Mutations in a minibinder against a Saccharibacteria four-helix bundle protein

The surface covered by the binder comprised the target's N-terminal loop, the start of the following helix, a small patch from the middle of the chain and one face of the C-terminal helix. The target was a four-helix bundle protein from a Candidatus Saccharibacteria bacterium, possibly one domain of a longer chain, and the binder was 68 residues long. All structures and effects on binding were computed, not measured.

Target sequence: MTHKKINRFEDMTVWQDSQELAVSIYNVTKSFPKDELYSLTNQIRRSASSVSANIAEGFGRGTNKDKSHFYRIALGSLFETKNFIYLCSRLGYTDDITTDKTVKDIDGIHKQITAILRYFDNES

Starting binder sequence: MRRPLRQLREIFGPIITDEETEDLLDAMIAMFGASYLESLDKDELEDAAIQVAEILMPDSPVARFRRQ

The two are predicted to dock like this:
């Protein structure tokens, strides 16, 4: 009623922010040279969409170990996306404003995933 | 996030450490958002914490913290 409930993965802020990152990457990469379509564009879109996909998968798993495994994969995909956005910047495909905003969004999601993983007591 | 942390320590301090409470709050922020958590009263904040614990650590003392 007056309280937010986390019943589904899409209710989680970390998932919502990760999905917004993926949308932003799709929009930014629309302007990339066509010869990147099956190279850099494909690679960064895949890594960005994998963040929210793995968060959703972790939510659906039944054990803490399975959950943390997928959240760690999401974190890896997030760092891969960060790697590619810096490459896009160095190649001149993204301006500084876009790059800085994207990196800031990634860093926020990094804190969110790390907070969830830390709460699991890093079950290694 | 001073008030929510203080209130969580009041509620859960008997069953978890201060460090565990900080980790719980950070996980709550990741799942609900900081602005939303600041808007909650103490009872609502307790419910949000139990939800996070139920999802992430269902066997923890916080997940089993019922007020029935």
């Amino acid at each position: 009623m007056t309280h937010k409930k986390i019943n589904r993965f899409e209710d989680m802020t970390v998932w919502q922010d990760s999905q917004e990152l993926a949308v932003s990457i799709y929009n930014v990469t629309k302007s990339f040279p066509k010869d990147e379509l099956y190279s850099l564009t494909n690679q960064i879109r895949r890594s960005a969409s994998s963040v929210s996909a793995n968060i959703a998968e972790g939510f659906g798993r039944g054990t803490n170990k399975d959950k943390s495994h997928f959240y760690r994969i999401a974190l890896g995909s997030l760092f891969e996306t960060k790697n590619f956005i810096y490459l896009c910047s160095r190649l001149g495909y993204t301006d500084d404003i876009t790059t800085d905003k994207t990196v800031k969004d990634i860093d926020g999601i990094h804190k969110q995933i790390t907070a969830i993983l830390r709460y699991f007591d890093n079950e290694s | 996030m001073r008030r929510p942390l203080r209130q969580l320590r009041e509620i859960f301090g008997p069953i978890i450490t201060d460090e565990e409470t900080e980790d719980l709050l950070d996980a709550m922020i990741a799942m609900f958002g900081a602005s939303y958590l600041e808007s909650l009263d103490k009872d609502e904040l307790e419910d949000a914490a139990i939800q996070v614990a139920e999802i992430l650590m269902p066997d923890s003392p916080v997940a089993r913290f019922r007020r029935q």

Every mutation was in the binder. Each variant was made from, and compared with, the current lead, which was at first the starting design.

Glu19Arg changed a helix 2 residue that had no steady contact with the target. The mutation was predicted to be harmless, and the lead was unchanged. Arg19 lay near the like charge of target Arg118, but any repulsion was apparently too weak to matter.

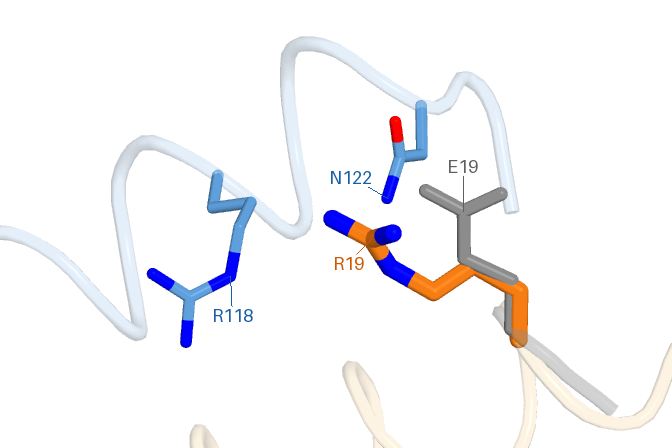
Glu19Arg near target Arg118 and Asn122, with the old side chain in gray, the new one in orange and target residues in blue. The close-ups each come from a single predicted structure, whose polar contacts are dashed; the text counts only contacts that most of the models share.

Met57Gly removed a loop side chain that rested on target Tyr119 and Phe120. The variant ranked level with the lead and was not kept. Gly57 only grazed target Asn64 and Tyr119, suggesting that the methionine's packing was dispensable.

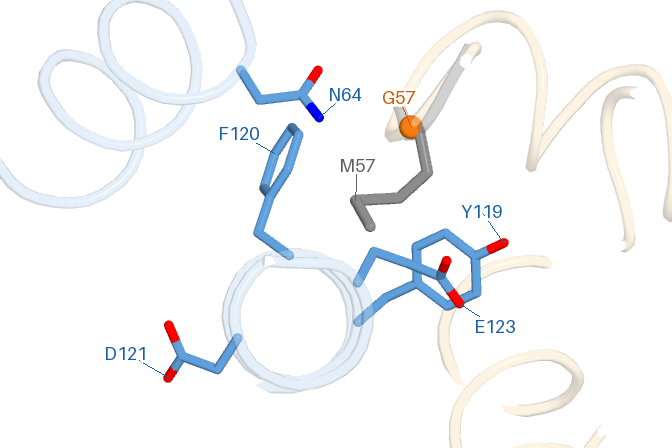
Met57Gly with target Asn64, Tyr119 and Phe120.

Ala27Asp placed a carboxylate in helix 2, where a methyl group had sat against target Tyr119. It was predicted to be very harmful, and no reliable binding arrangement emerged. Burying a charge beside an aromatic ring, away from water, was a likely cause.

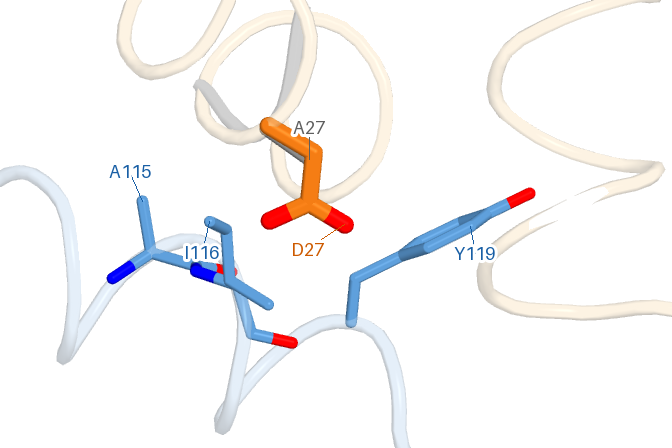
Ala27Asp laid onto the earlier design's pose, with target Ala115, Ile116 and Tyr119.

Ala30Glu + Glu44Gln altered two sites. Ala30, in helix 2, fitted against target Gln112 and Ile116 and shared a main-chain hydrogen bond with target Val14, while Glu44, in helix 4, hydrogen-bonded to target His3. The pair ranked far lower. The binder could not be placed with confidence; a long, charged residue in the alanine's space was a plausible reason, though the two effects were not separated.

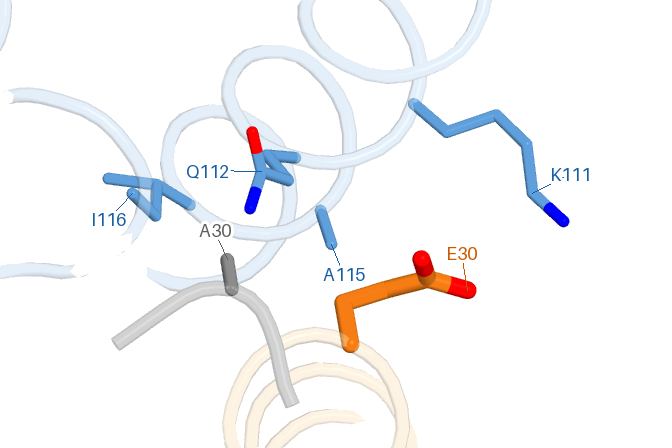
Ala30Glu with target Gln112, Ala115 and Ile116.

Phe32Val shrank a helix 2 residue whose ring lay on target Lys4 and Ile6 and whose backbone hydrogen-bonded to target Lys4 and Thr13. This was expected to hurt. Val32 touched target Lys5 and Ile6, but both hydrogen bonds were gone, as was one from binder Gln51 to the backbone of target Ile6. The ring may have held the target's loop in position for these bonds.

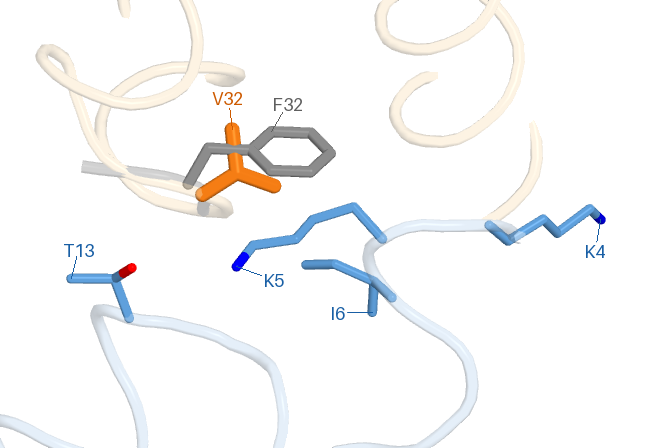
Phe32Val with target Lys4, Lys5, Ile6 and Thr13.

Met31Lys replaced a helix 2 residue that packed against target Met12 and bonded to target Thr13 through its backbone. The variant ranked far below the lead and gave no trustworthy pose. Lysine resembles methionine in length, so its charge, poorly suited to nonpolar surroundings, was the more probable problem.

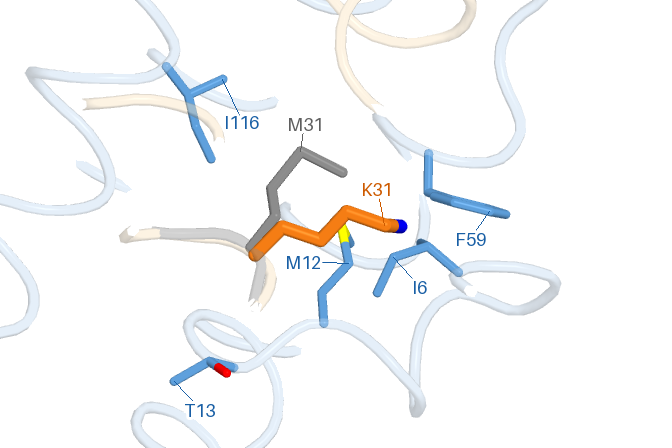
Met31Lys laid onto the earlier design's pose, with target Ile6, Met12, Phe59 and Ile116.

Ala30Leu introduced a larger nonpolar residue at the alanine beside target Val14, Gln112 and Ile116. It was expected to hurt severely, and the placement of the binder was again uncertain. With no charge involved, size was the likely cause: extra bulk could prevent the close approach that the main-chain hydrogen bond required.

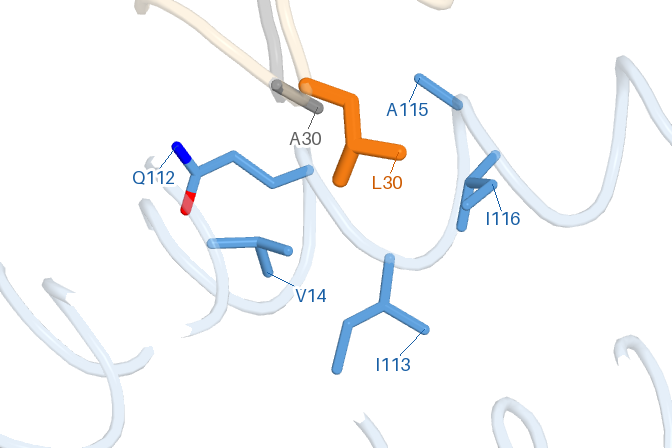
Ala30Leu with target Val14, Gln112, Ala115 and Ile116.

Glu44Leu exchanged the glutamate bonded to target His3 for a hydrophobic residue. The ranking hardly moved, and the lead stayed. Leu44 leaned on target Met1 and His3, so either packing made up for the hydrogen bond or that bond had contributed little.

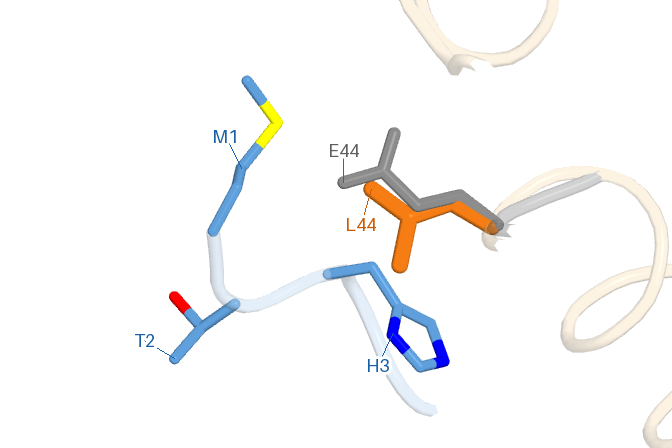
Glu44Leu with target Met1, Thr2 and His3.

Asp26Tyr + Ala53Tyr replaced a helix 2 aspartate that formed a salt bridge with target Arg118 and a helix 4 alanine that brushed target Tyr119. Together they were predicted to be harmful. Tyr26 scarcely reached target Ala115. Tyr53 packed against and hydrogen-bonded to target Tyr119, but binder Leu56 lost its contact with that ring. Either the missing salt bridge or the displaced leucine could have been responsible.

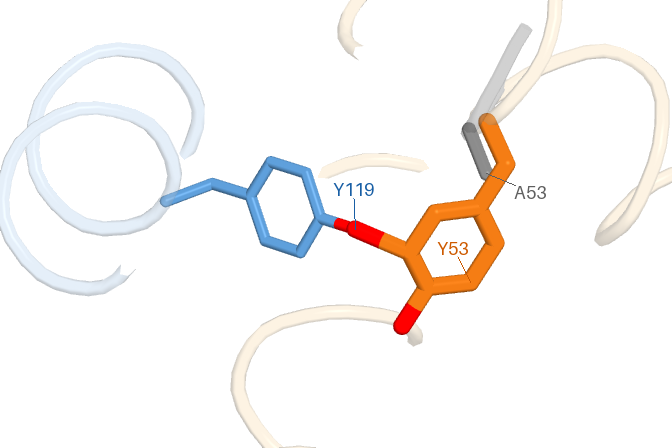
Ala53Tyr with target Tyr119.

Ile55Glu put a charge at a helix 4 position that contacted target Ile6 and Phe59. The variant ranked lower. Glu55 still touched Phe59 and formed a salt bridge with target Lys67, and binder Met57 reached target Asn64, but the Ile6 contact was lost. The ion pair apparently did not repay the loss of hydrophobic packing.

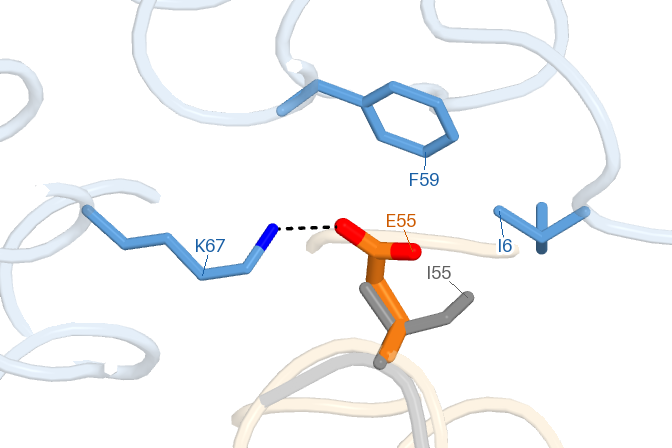
Ile55Glu with target Ile6, Phe59 and Lys67.

Asp23Asn + Tyr36Met changed a helix 2 aspartate that lay against target Arg118 in a salt bridge, and a helix 3 tyrosine that packed on target Lys4 and hydrogen-bonded to its backbone. The combination was expected to hurt. Asn23 kept the packing without the salt bridge, and Met36 touched target His3 and Lys4 without the hydrogen bond. Binder Phe32 also lost its bond to Lys4, so a looser hold on the loop was one possible explanation.

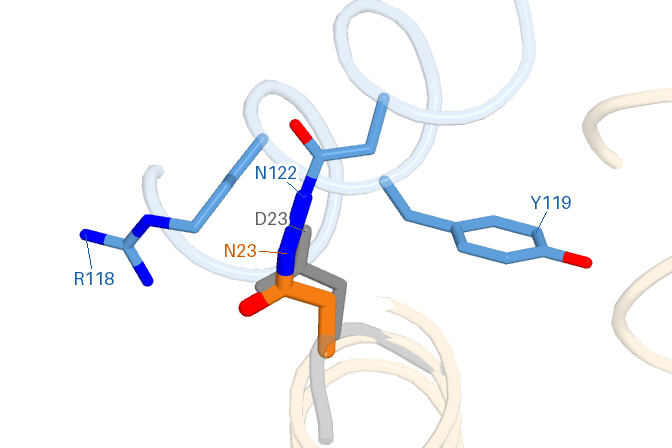
Asp23Asn with target Arg118, Tyr119 and Asn122.

Glu19Arg + Asp23Asn removed two negative charges from helix 2, one without a steady partner and one paired with target Arg118. This variant ranked higher and became the current lead. Arg19 reached target Ser124, and Asn23 remained against Arg118. The contacts did not clearly explain the gain; since Glu19Arg alone had been neutral, it came from Asn23 or from the combination. The result also cast suspicion on Tyr36Met in the preceding variant.

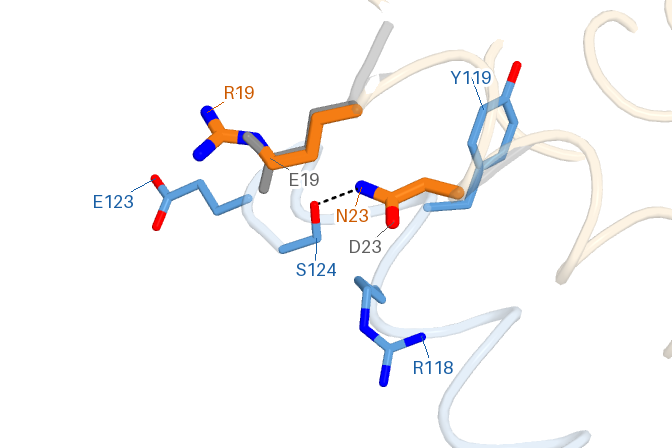
Glu19Arg + Asp23Asn with target Arg118, Tyr119, Glu123 and Ser124.

Ser39Lys + Glu44Val altered a helix 3 serine that grazed target Met1 and the glutamate that now simply rested on target His3. The pair was predicted to be harmless and was not adopted. Lys39 made no lasting contact and Val44 kept the His3 contact, consistent with a tolerant edge of the interface.

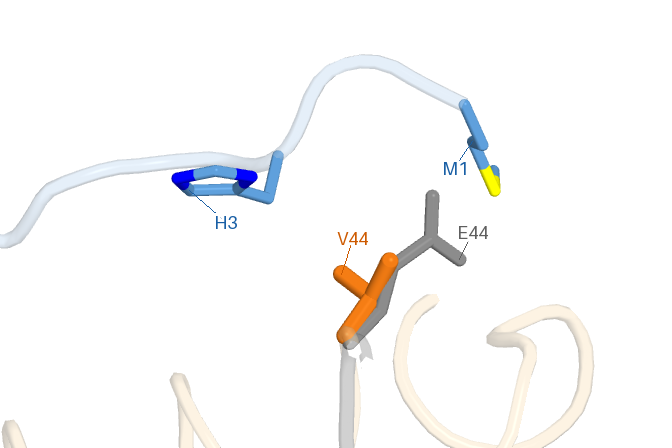
Glu44Val with target Met1 and His3.

Leu24Arg + Ala53Ile changed two neighbors of target Tyr119: a helix 2 leucine packed against it and the alanine that just reached it. They were expected to hurt greatly. Arg24 stayed on the ring and formed a salt bridge with target Glu123, whereas Ile53 remained marginal. Binder Val52, Leu56 and Met57 gained contacts, but binder Asp26 lost its salt bridge to target Arg118. Charge or crowding around Tyr119 may have outweighed the gains, although neither mutation was tested alone.

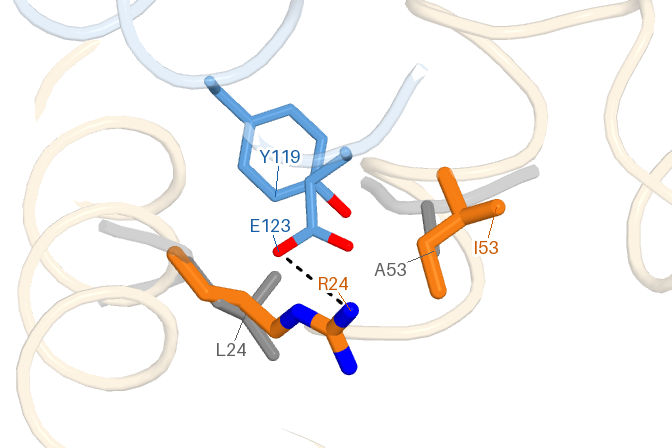
Leu24Arg + Ala53Ile with target Tyr119 and Glu123.

Gln51Asn shortened the helix 4 residue that hydrogen-bonded to the backbone of target Ile6. The mutation was predicted to be helpful and was carried forward. Asn51 preserved the bond and packed against target Lys5 and Ile6, and binder Met31 now touched Ile6 too. The shorter amide probably let the loop settle closer.

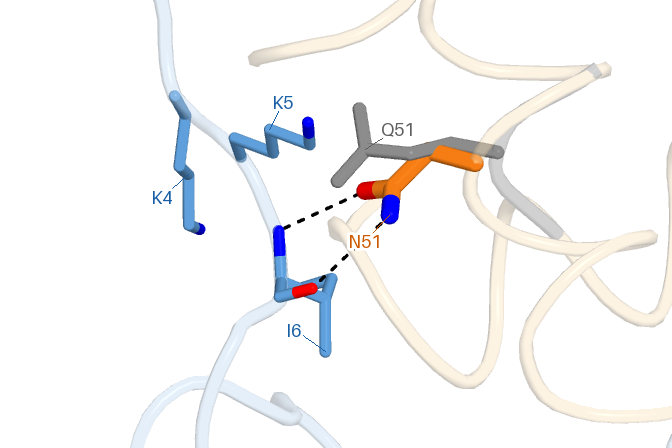
Gln51Asn with target Lys4, Lys5 and Ile6.

Phe32Tyr added a hydroxyl to the ring lying on target Lys4 and Ile6. It ranked about the same, so phenylalanine was retained. Tyr32 kept that packing and the backbone bond to target Thr13, lost the bond to Lys4 and gained one to the Ile6 backbone. Taken with the valine result, this suggested that the ring itself was what mattered.

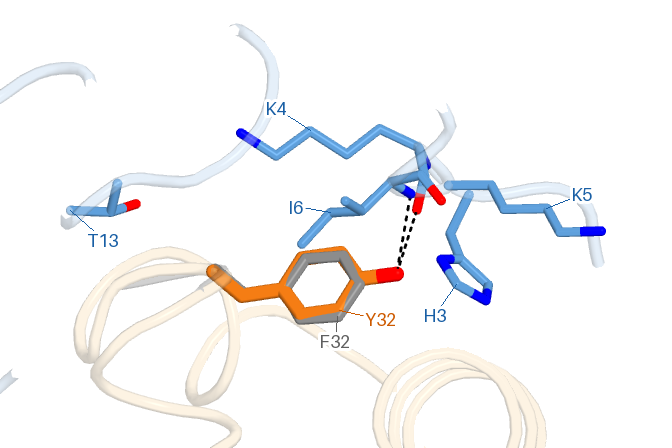
Phe32Tyr with target Lys4, Ile6 and Thr13.

Met57Trp + Val62Asn replaced the methionine on target Tyr119 and Phe120 and a loop valine that skimmed Tyr119. The variant ranked below the current lead. Trp57 contacted target Asn64, Tyr119 and Glu123 but not Phe120, and Asn62 stayed peripheral. Binder Ile55 and Pro58 gained contacts with target Lys67. These changes offered no clear explanation, particularly as glycine at position 57 had given up Phe120 without penalty.

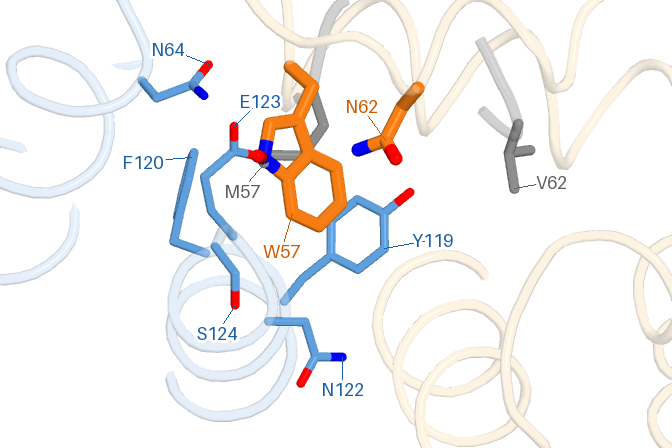
Met57Trp + Val62Asn with target Asn64, Tyr119, Phe120 and Glu123.

Met31Ile substituted a branched hydrophobic residue for the methionine that touched target Ile6 and Met12 and bonded to target Thr13. It was expected to help, and the variant became the current lead. Ile31 kept the Met12 packing and the Thr13 bonds but left Ile6, and binder Phe32 lost its bond to target Lys4. Farther along the helix, binder Glu20 and Asn23 gained hydrogen bonds to target Asn122, suggesting that the more compact side chain let helix 2 seat differently.

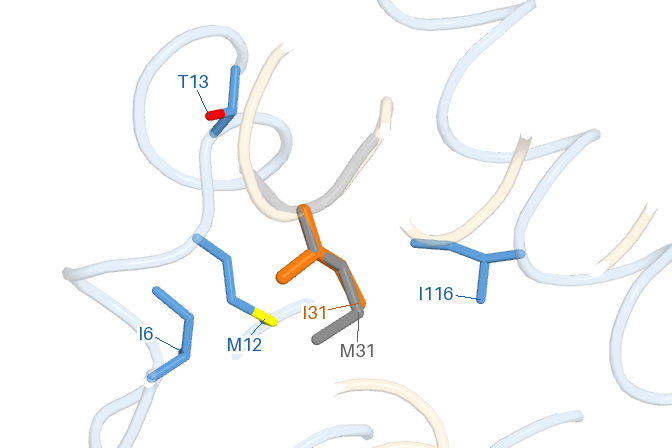
Met31Ile with target Ile6, Met12, Thr13 and Ile116.

Ala27Leu + Glu44Asp enlarged the alanine against target Tyr119 and shortened the glutamate on target His3. The pair was predicted to be very harmful. Leu27 contacted target Ile116 and Tyr119, Asp44 stayed on His3 and binder Leu56 reached target Phe59, but binder Glu20 and Asn23 lost their hold on target Asn122. Given the earlier tolerance at position 44, the leucine may have wedged helix 2 away, though it was not tested alone.

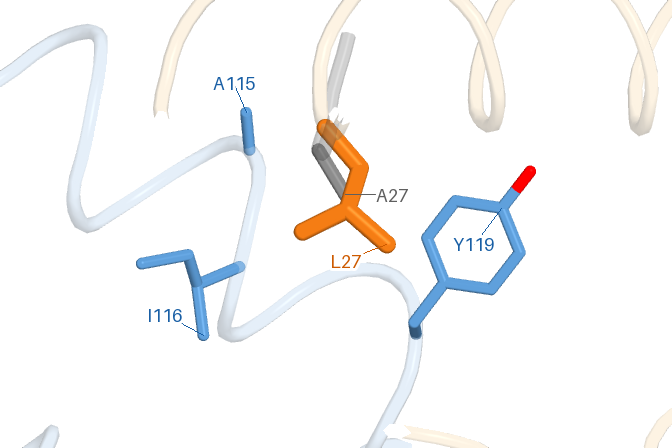
Ala27Leu with target Ala115, Ile116 and Tyr119.

The best design overall carried Glu19Arg + Asp23Asn + Met31Ile + Gln51Asn. It ranked far higher than the starting design, and its interface was predicted with confidence.

Final binder sequence: MRRPLRQLREIFGPIITDRETENLLDAMIAIFGASYLESLDKDELEDAAINVAEILMPDSPVARFRRQ

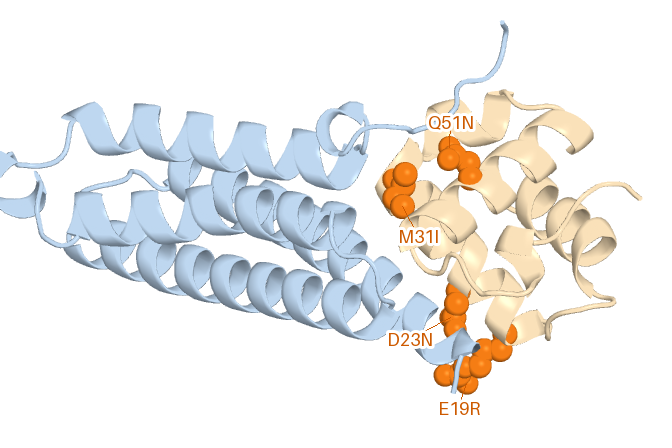
The final complex, with the target in pale blue, the binder in pale orange and the side chains that differ from the start as orange spheres.

For this target, the predictions favored a closely seated helix 2, with alanine at binder positions 27 and 30 facing target Tyr119, Ile116 and Gln112, and main-chain hydrogen bonds to target Thr13 and Val14. Around this they favored nonpolar residues: isoleucine at 31 against target Met12, isoleucine at 55 against target Ile6 and Phe59, and leucines at 24 and 56 against target Tyr119, although Leu56 was never varied. The target's N-terminal loop was best served by an aromatic ring at binder position 32, a short amide at 51 and probably tyrosine at 36. Asparagine at 23, introduced with arginine at 19, suited the region of target Arg118 and Asn122. Binder position 44 tolerated leucine or valine, and 57 tolerated glycine. The predictions disfavored added bulk at 30 and probably 27, loss of the ring at 32, and charge at 27, 31, 55 and possibly 24, even where it created a new salt bridge.